# Mutating an antibody Fv against enterobactin synthetase component F

A lone cysteine sat on a strand of the target site, in a surface that mixed hydrophobic and charged side chains. The target was a segment of enterobactin synthetase component F from Enterobacteriaceae.

Target sequence: MALAYALRERGVQPGDSVAVALPRSVFLTLALHGIVEAGAAWLPLDTGYPDDRLRMMLEDAQPKLLITTQAQLARFHDIPGMEYLCYSQPLTGQ

Starting Fv: VH: QVQLQQSGADLVRPGASVKLSCTASGFVYKHYEFHWVKQRPEQGLEWIGRIYLYNGIAKYAPKFQDKATLTADTSSNTAYLQLSSLTSEDTAVYYCGRKDTTISWGQGTTLTVSS VL: DIVMTQSQKLMSTSVGDRVSITCKASQIVDFNLAWYQQKPGQSPKPLIYLAEFRSTGVPDRFTGSGSGTDFTLTINNVQSDDLADYFCLQTYSAVFTFGAGTKLELK

Here is the predicted structure of the unmutated complex.
């Protein structure tokens, strides 16, 4: 699956965690499947939670990467050490 | 916030190898990575590659795959760039950078390959 | 590899002007685009990350915009200290690529 490949290319290894802050859609389902296929754990972030709560979850878990949308970036863009991937449509040639 | 100290200028002969170093301080984050770029005189920036300190996995630009080797030493927070089979085209300033939300670059190391 | 094109190699401006520097990606890079400033003899300095967010200490007259393939760095009220080379960098793929740079100089 293209997402699992993209995650491994960004250095995600089995045992790493990947956070997801996506609205309910087929892209959320595809993201979760891609994370599992890469051998990583997933951390679902309900975008309806307050920013402080979501930031605390991210700082505690220190995931390797956050999958989100540009609309949500204003909430998360400045978390130290966080790498970001946009997933609002299928990656690569799709 | 991130302070980087790169090794000093070096003068080497064609055909030799060189190993440049970059030591970081002030890191607190698990998944930080080092980046290396090349800049020849009065030219743009060329991305060489990156390495994650915590697992040693490196990625290279295709142009540098047979020229550059990235390694890291977790115990000293030091990244290394080894360049092999040096030619005059390898004469450049080499910057290392620590990636967080942005890349903060070190002071650069000038490498001169003299025939 | 993703090619980053900065169509303007050299731009002339005056203090107080508004300048827009463009960068176009050969494929979609979403919001994974950064801008760097470099003055002669200095290391590159980060300006913008994730297309639109200013790095620490960057004056608010620098703004980044765009997504997908077309990106713009806008400098409002240009100061003499802003005369430098400007590079975009895509951070979407595992292999990063720079644009060739745009030099901003005074008329």
């Amino acid at each position: 699956m293209a997402l699992a490949y993209a995650l491994r290319e960004r250095g995600v290894q089995p045992g790493d965690s990947v956070a997801v802050a996506l609205p309910r859609s087929v892209f959320l389902t595809l993201a979760l499947h891609g994370i599992v296929e890469a051998g990583a754990a997933w951390l679902p972030l309900d975008t309806g939670y307050p920013d402080d709560r979501l930031r605390m979850m991210l700082e505690d878990a220190q995931p390797k990467l956050l999958i989100t949308t540009q609309a949500q970036l204003a909430r998360f863009h400045d978390i130290p050490g966080m790498e970001y991937l946009c997933y609002s449509q299928p990656l690569t040639g799709q | 916030q991130v302070q980087l100290q790169q090794s000093g200028a070096d003068l080497v002969r064609p055909g030799a190898s060189v190993k440049l170093s970059c030591t970081a301080s002030g890191f607190v984050y698990k998944h930080y990575e080092f980046h290396w770029v090349k800049q020849r005189p009065e030219q743009g920036l060329e991305w060489i590659g990156r390495i994650y300190l915590y697992n040693g996995i490196a990625k290279y630009a295709p142009k540098f795959q047979d020229k550059a080797t990235l390694t890291a030493d977790t115990s000293s927070n030091t990244a290394y760039l080894q360049l092999s089979s040096l030619t005059s085209e390898d004469t450049a300033v080499y910057y290392c950078g620590r990636k967080d939300t942005t890349i903060s670059w070190g002071q650069g190391t000038t490498l001169t390959v003299s025939s | 590899d993703i090619v980053m094109t900065q169509s303007q190699k050299l731009m002339s401006t005056s203090v107080g002007d508004r300048v827009s520097i463009t960068c176009k990606a050969s494929q979609i890079v979403d919001f994974n685009l950064a801008w760097y400033q470099q003055k002669p003899g200095q290391s590159p300095k980060p300006l913008i990350y994730l297309a639109e967010f200013r790095s620490t200490g960057v004056p608010d007259r620098f703004t980044g915009s765009g997504s997908g393939t077309d990106f713009t760095l806008t400098i409002n009220n240009v100061q003499s200290d802003d005369l430098a080379d400007y590079f975009c960098l895509q951070t979407y793929s595992a292999v990063f690529t720079f644009g060739a740079g745009t030099k901003l100089e005074l008329k």

Nothing here was measured; every structure and outcome was predicted. Each round mutated the incumbent, the best design so far. The prefixes H: and L: mark the binder's heavy and light chains, and unprefixed residues belong to the target. Numbering is sequential along each chain.

## Round 1: L:A94I

Judged against the incumbent, the L:A94I variant's predicted hold was neither firmer nor looser. In CDR-L3, alanine had rested against Glu9, whereas isoleucine made a backbone-to-backbone hydrogen bond with it. H:Lys59 lost its salt bridge to Glu9 while H:Lys99 gained one to Glu83, suggesting an even trade. The mutation was not kept.

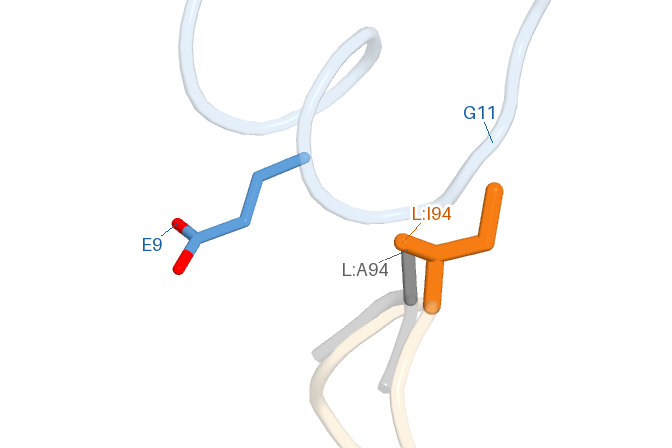
L:A94I near Glu9 and Gly11, with the old binder laid onto the new pose, the old side chain gray, the new one orange and target residues blue. Dashes in these pictures mark polar contacts in a single prediction; the text counts only contacts that most of the models share.

## Round 2: L:F53L

The takeaway for L:F53L was that predicted binding deteriorated sharply. The CDR-L2 phenylalanine had covered Leu73, Ala74 and His77. Leucine may have been too small to replace the ring, but the variant could not be placed reliably, leaving its contacts unknown.

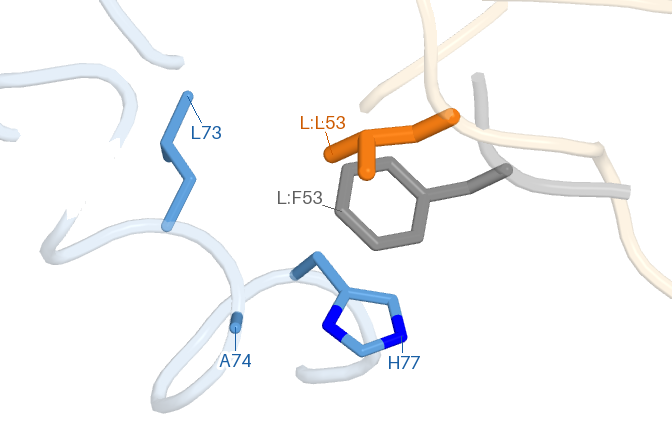
L:F53L beside Leu73, Ala74 and His77.

## Round 3: H:R50P/L:Y92F

Computed binding after H:R50P/L:Y92F was weaker. Proline in CDR-H2 removed the arginine's salt bridge to Glu83, and nearby H:Tyr52 lost hydrogen bonds to Lys64 and Glu83. In CDR-L3, phenylalanine kept the backbone bond to Arg10 and added packing against Leu85. Proline seemed the likelier cause, though neither mutation was tested alone.

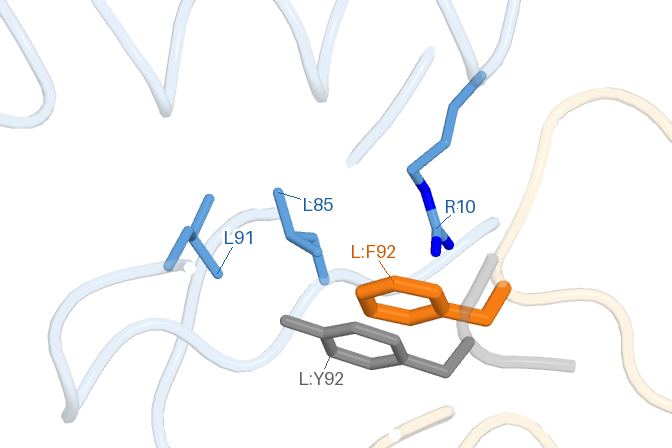
L:Y92F with Arg10, Leu85 and Leu91.

## Round 4: H:Y29V/L:F53L

Compared with the incumbent, H:Y29V/L:F53L had a far looser modelled hold. The CDR-H1 tyrosine had lain against Pro80 and Gly81, and L:Phe53 against Leu73, Ala74 and His77. No trustworthy pose emerged without these rings. Since L:F53L alone had been very damaging, the valine's effect could not be read.

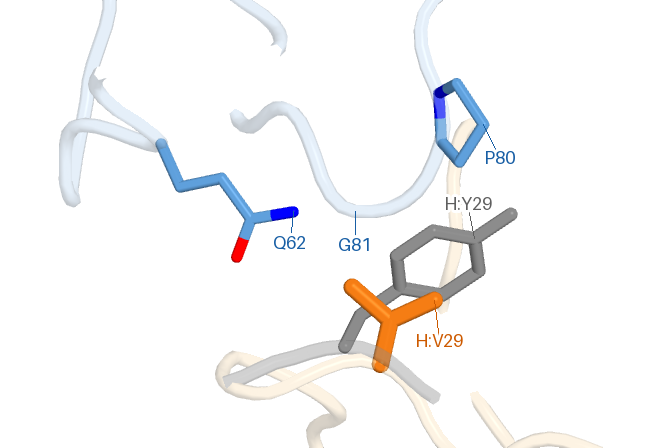
H:Y29V near Gln62, Pro80 and Gly81.

## Round 5: L:L50F

For L:L50F, the upshot was that expected binding deteriorated. The CDR-L2 leucine had fitted among Leu73, His77 and Tyr84. Phenylalanine left His77, reached Cys86 and made a backbone hydrogen bond to Gln70. Meanwhile L:Phe31 came off Leu73 and H:Arg50 lost its Glu83 salt bridge, so the larger ring may have shifted the interface.

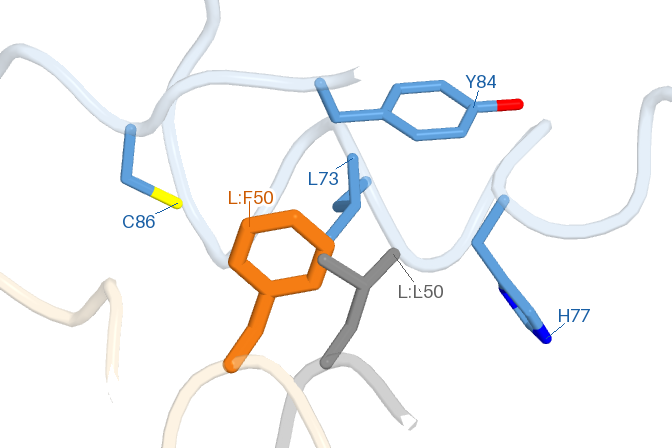
L:L50F among Leu73, His77, Tyr84 and Cys86.

## Round 6: H:Y52D

Predicted binding after H:Y52D was about the same. This CDR-H2 tyrosine had packed against Arg10 and Lys64 and hydrogen-bonded to Lys64, Glu83 and the Arg10 backbone. Aspartate made only a salt bridge to Lys64, and H:Tyr54 lost its bond to Asp16. The charge pair apparently compensated, but the starting design remained the incumbent.

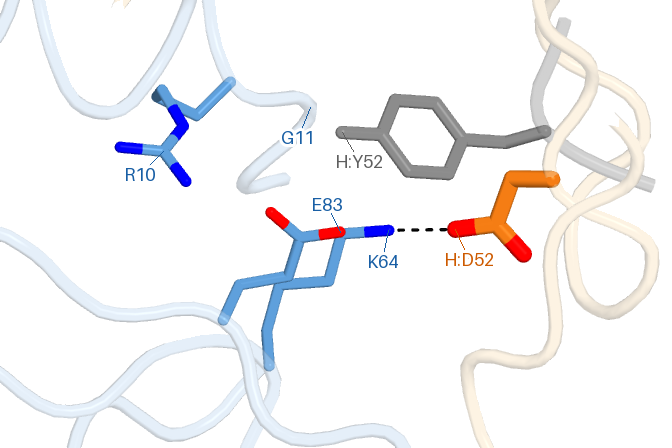
H:Y52D with Arg10, Gly11, Lys64 and Glu83.

## Round 7: L:D30G/L:F53Y

Set against the incumbent, L:D30G/L:F53Y had a firmer predicted hold. Tyrosine preserved the ring's packing on Leu73 and His77 and added a hydrogen bond to the Ala74 backbone. Glycine in CDR-L1 gave up most of the aspartate's contact with Cys86, while L:Asn32 gained a bond to that residue's backbone and L:Phe31 reached Thr68. The new hydroxyl, a more pliable loop or both could have helped. Both mutations were carried forward.

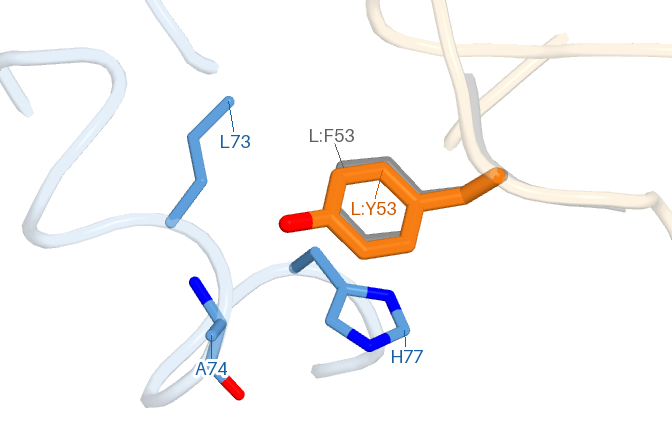
L:F53Y beside Leu73, Ala74 and His77.

## Round 8: H:Y52I/H:T101K

The takeaway for H:Y52I/H:T101K was a steep decline in computed binding. Isoleucine touched Gly11 and Lys64 but lacked the tyrosine's hydrogen bonds to Glu83 and the Arg10 backbone. In CDR-H3, threonine had only grazed the target, whereas lysine pressed against Asp78. L:Phe31 also lost Thr68, Thr69 and Tyr84. This round alone could not apportion the damage.

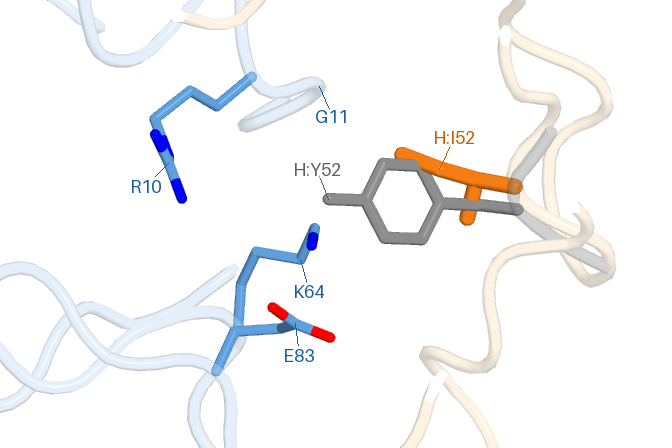
H:Y52I with Arg10, Gly11, Lys64 and Glu83.

## Round 9: H:Y54Q/H:N55L

Binding after H:Y54Q/H:N55L was predicted to be weaker. In CDR-H2, glutamine lost the tyrosine's hydrogen bond to Asp16 and found no lasting partner. Leucine packed against Gln13, which asparagine had merely brushed, but this apparently did not offset the losses, including H:Tyr52's contact with Lys64.

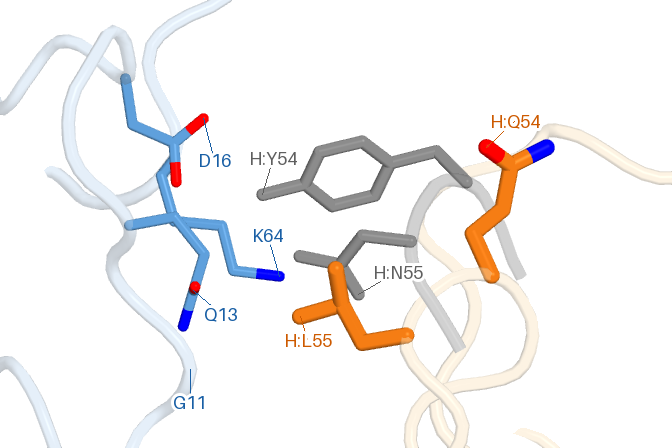
H:Y54Q/H:N55L near Gly11, Gln13, Asp16 and Lys64.

## Round 10: L:N32L

Relative to the incumbent, the L:N32L variant's modelled hold was far looser. The CDR-L1 asparagine had hydrogen-bonded to the strand backbone at Tyr84 and Cys86. A leucine side chain cannot do that, which plausibly explained the drop, although the new pose was too uncertain to interpret.

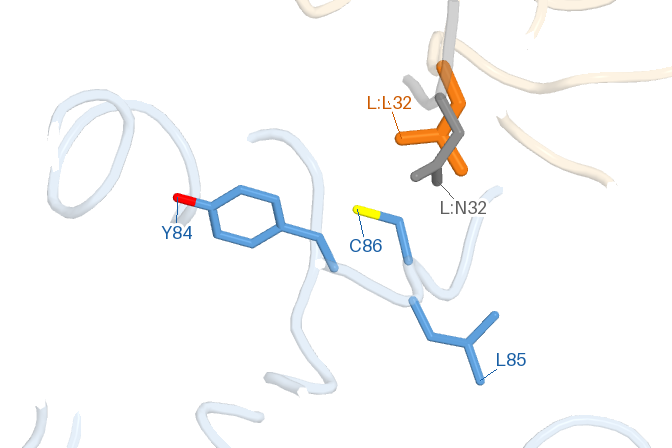
L:N32L alongside Tyr84, Leu85 and Cys86.

## Round 11: H:E33Q

With H:E33Q, the upshot was that predicted binding improved. The CDR-H1 glutamate had sat close to Glu83, pairing two negative charges. Glutamine, similar in size but neutral, hydrogen-bonded to it instead, probably turning a repulsion into an attraction. The mutation joined the incumbent.

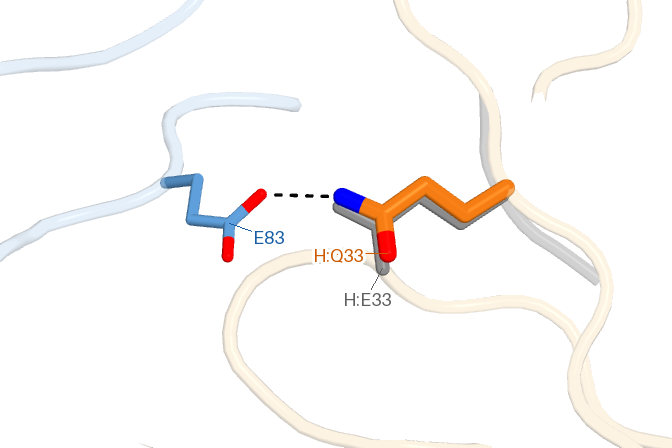
H:E33Q beside Glu83.

## Round 12: H:K99N/H:T101K

Expected binding after H:K99N/H:T101K was much weaker. At H:99 in CDR-H3, both lysine and asparagine only skimmed Glu83. H:Lys101 again replaced a light touch with packing on Asp78, while H:Asp100 left Pro80 and L:Phe31 left Thr68 and Thr69. The resemblance to round 8 cast suspicion on the shared lysine.

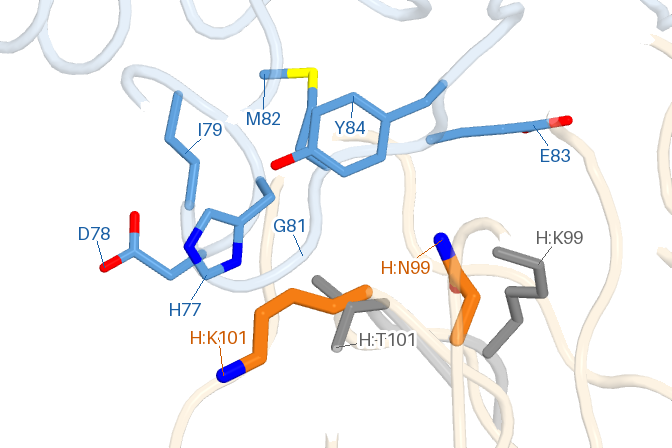
H:K99N/H:T101K with His77, Asp78, Ile79 and Gly81 through Tyr84.

## Round 13: H:T101K

Judged against the incumbent, H:T101K alone gave a far looser predicted hold. Threonine had lightly touched His77, Ile79, Met82 and Tyr84. Lysine lay against Asp78 without forming a salt bridge, despite the opposite charges, and L:Phe31 lost Thr68, Thr69 and Leu73. The long side chain probably fitted poorly and unseated the light chain.

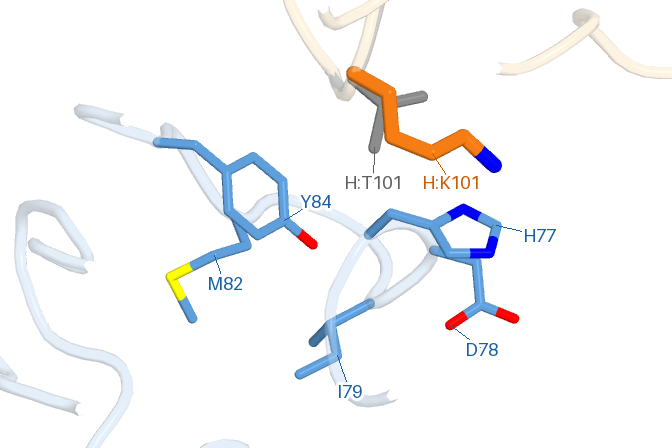
H:T101K among His77, Asp78, Ile79, Met82 and Tyr84.

## Round 14: H:Y52I

The takeaway for H:Y52I alone was that modelled binding deteriorated greatly. Isoleucine exchanged the Arg10 backbone bond and Lys64 packing for contact with Gly11, and H:Tyr54 lost its bond to Lys64. Since aspartate had been tolerated in the starting design, the position seemed to need a polar interaction more than a ring.

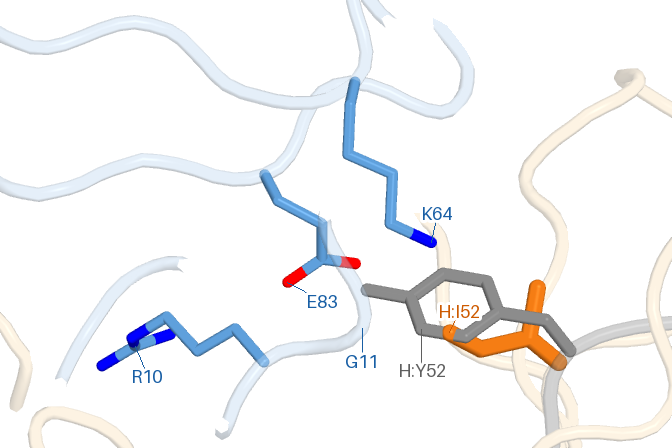
H:Y52I near Arg10, Gly11, Lys64 and Glu83.

## Round 15: H:T101K/L:F96Y

Computed binding after H:T101K/L:F96Y was weaker. Lysine replaced the threonine's glancing contacts with packing on Asp78 and Tyr84, and L:Phe31 again lost Thr68 and Thr69. In CDR-L3, tyrosine just reached Glu83, where phenylalanine had made no consistent contact. It may have softened the lysine's penalty, though so faint a contact hardly explained how.

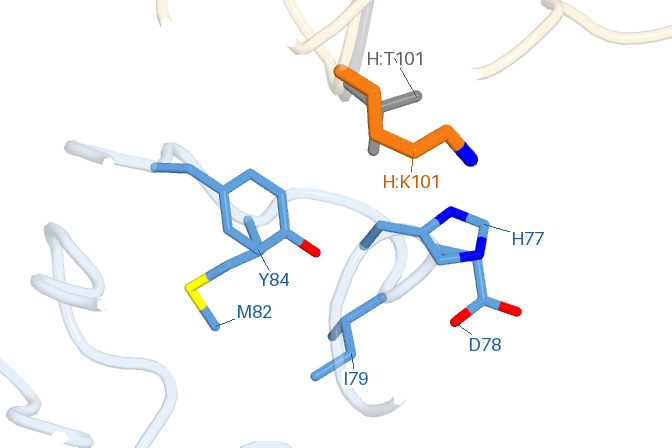
H:T101K with His77, Asp78, Ile79, Met82 and Tyr84.

## Round 16: L:A51L/L:Y92D

Beside the incumbent's, the predicted hold of L:A51L/L:Y92D was essentially unchanged. Leucine in CDR-L2 brushed Gln70, where alanine had had no regular partner. Aspartate kept the backbone bond to Arg10 but traded the tyrosine's contacts with Leu85, Cys86 and Ser88 for a hydrogen bond to Gln89, suggesting some latitude at L:92. Neither mutation was kept.

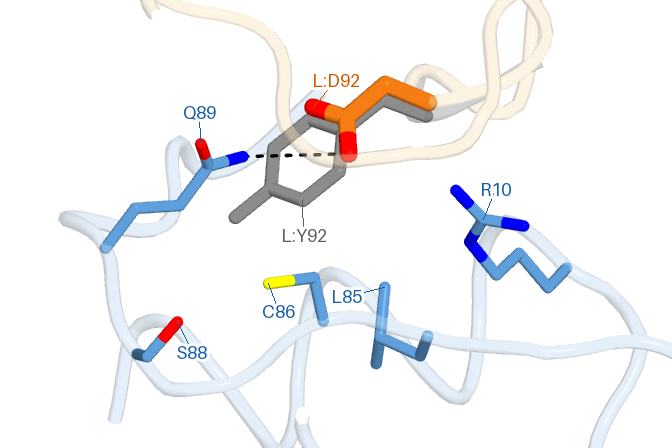
L:Y92D with Arg10, Leu85, Cys86, Ser88 and Gln89.

## Final design: H:E33Q/L:D30G/L:F53Y

The round 11 design was the best overall, with a confidently modelled interface and far better predicted binding than the start.

Final Fv: VH: QVQLQQSGADLVRPGASVKLSCTASGFVYKHYQFHWVKQRPEQGLEWIGRIYLYNGIAKYAPKFQDKATLTADTSSNTAYLQLSSLTSEDTAVYYCGRKDTTISWGQGTTLTVSS VL: DIVMTQSQKLMSTSVGDRVSITCKASQIVGFNLAWYQQKPGQSPKPLIYLAEYRSTGVPDRFTGSGSGTDFTLTINNVQSDDLADYFCLQTYSAVFTFGAGTKLELK

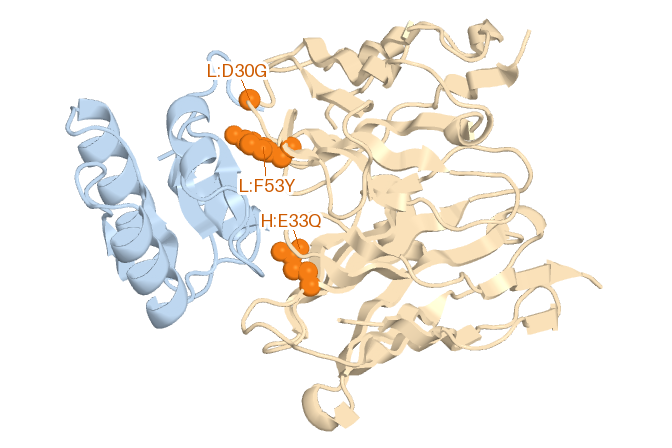
The final complex, with the target pale blue, the binder pale orange and the side chains changed by H:E33Q/L:D30G/L:F53Y as orange spheres.

## What the target wanted

On the light chain, the predictions favored hydrophobic cover for Leu73, His77 and Tyr84: an aromatic ring at L:53 (tyrosine in the best design) and leucine rather than phenylalanine at L:50. L:Phe31, never mutated, packed broadly beside them, and L:Asn32 supplied an amide for the strand backbone.

On the heavy chain, they favored polar partners: neutral glutamine at H:33 facing Glu83, tyrosine or aspartate at H:52 near Lys64 and, on evidence from paired mutations only, H:Arg50 and H:Tyr54. Small threonine suited H:101.

The choices they argued against were a negative charge at H:33, extra bulk at L:50 and, most strongly, leucine at L:32 or L:53, isoleucine at H:52 and lysine at H:101.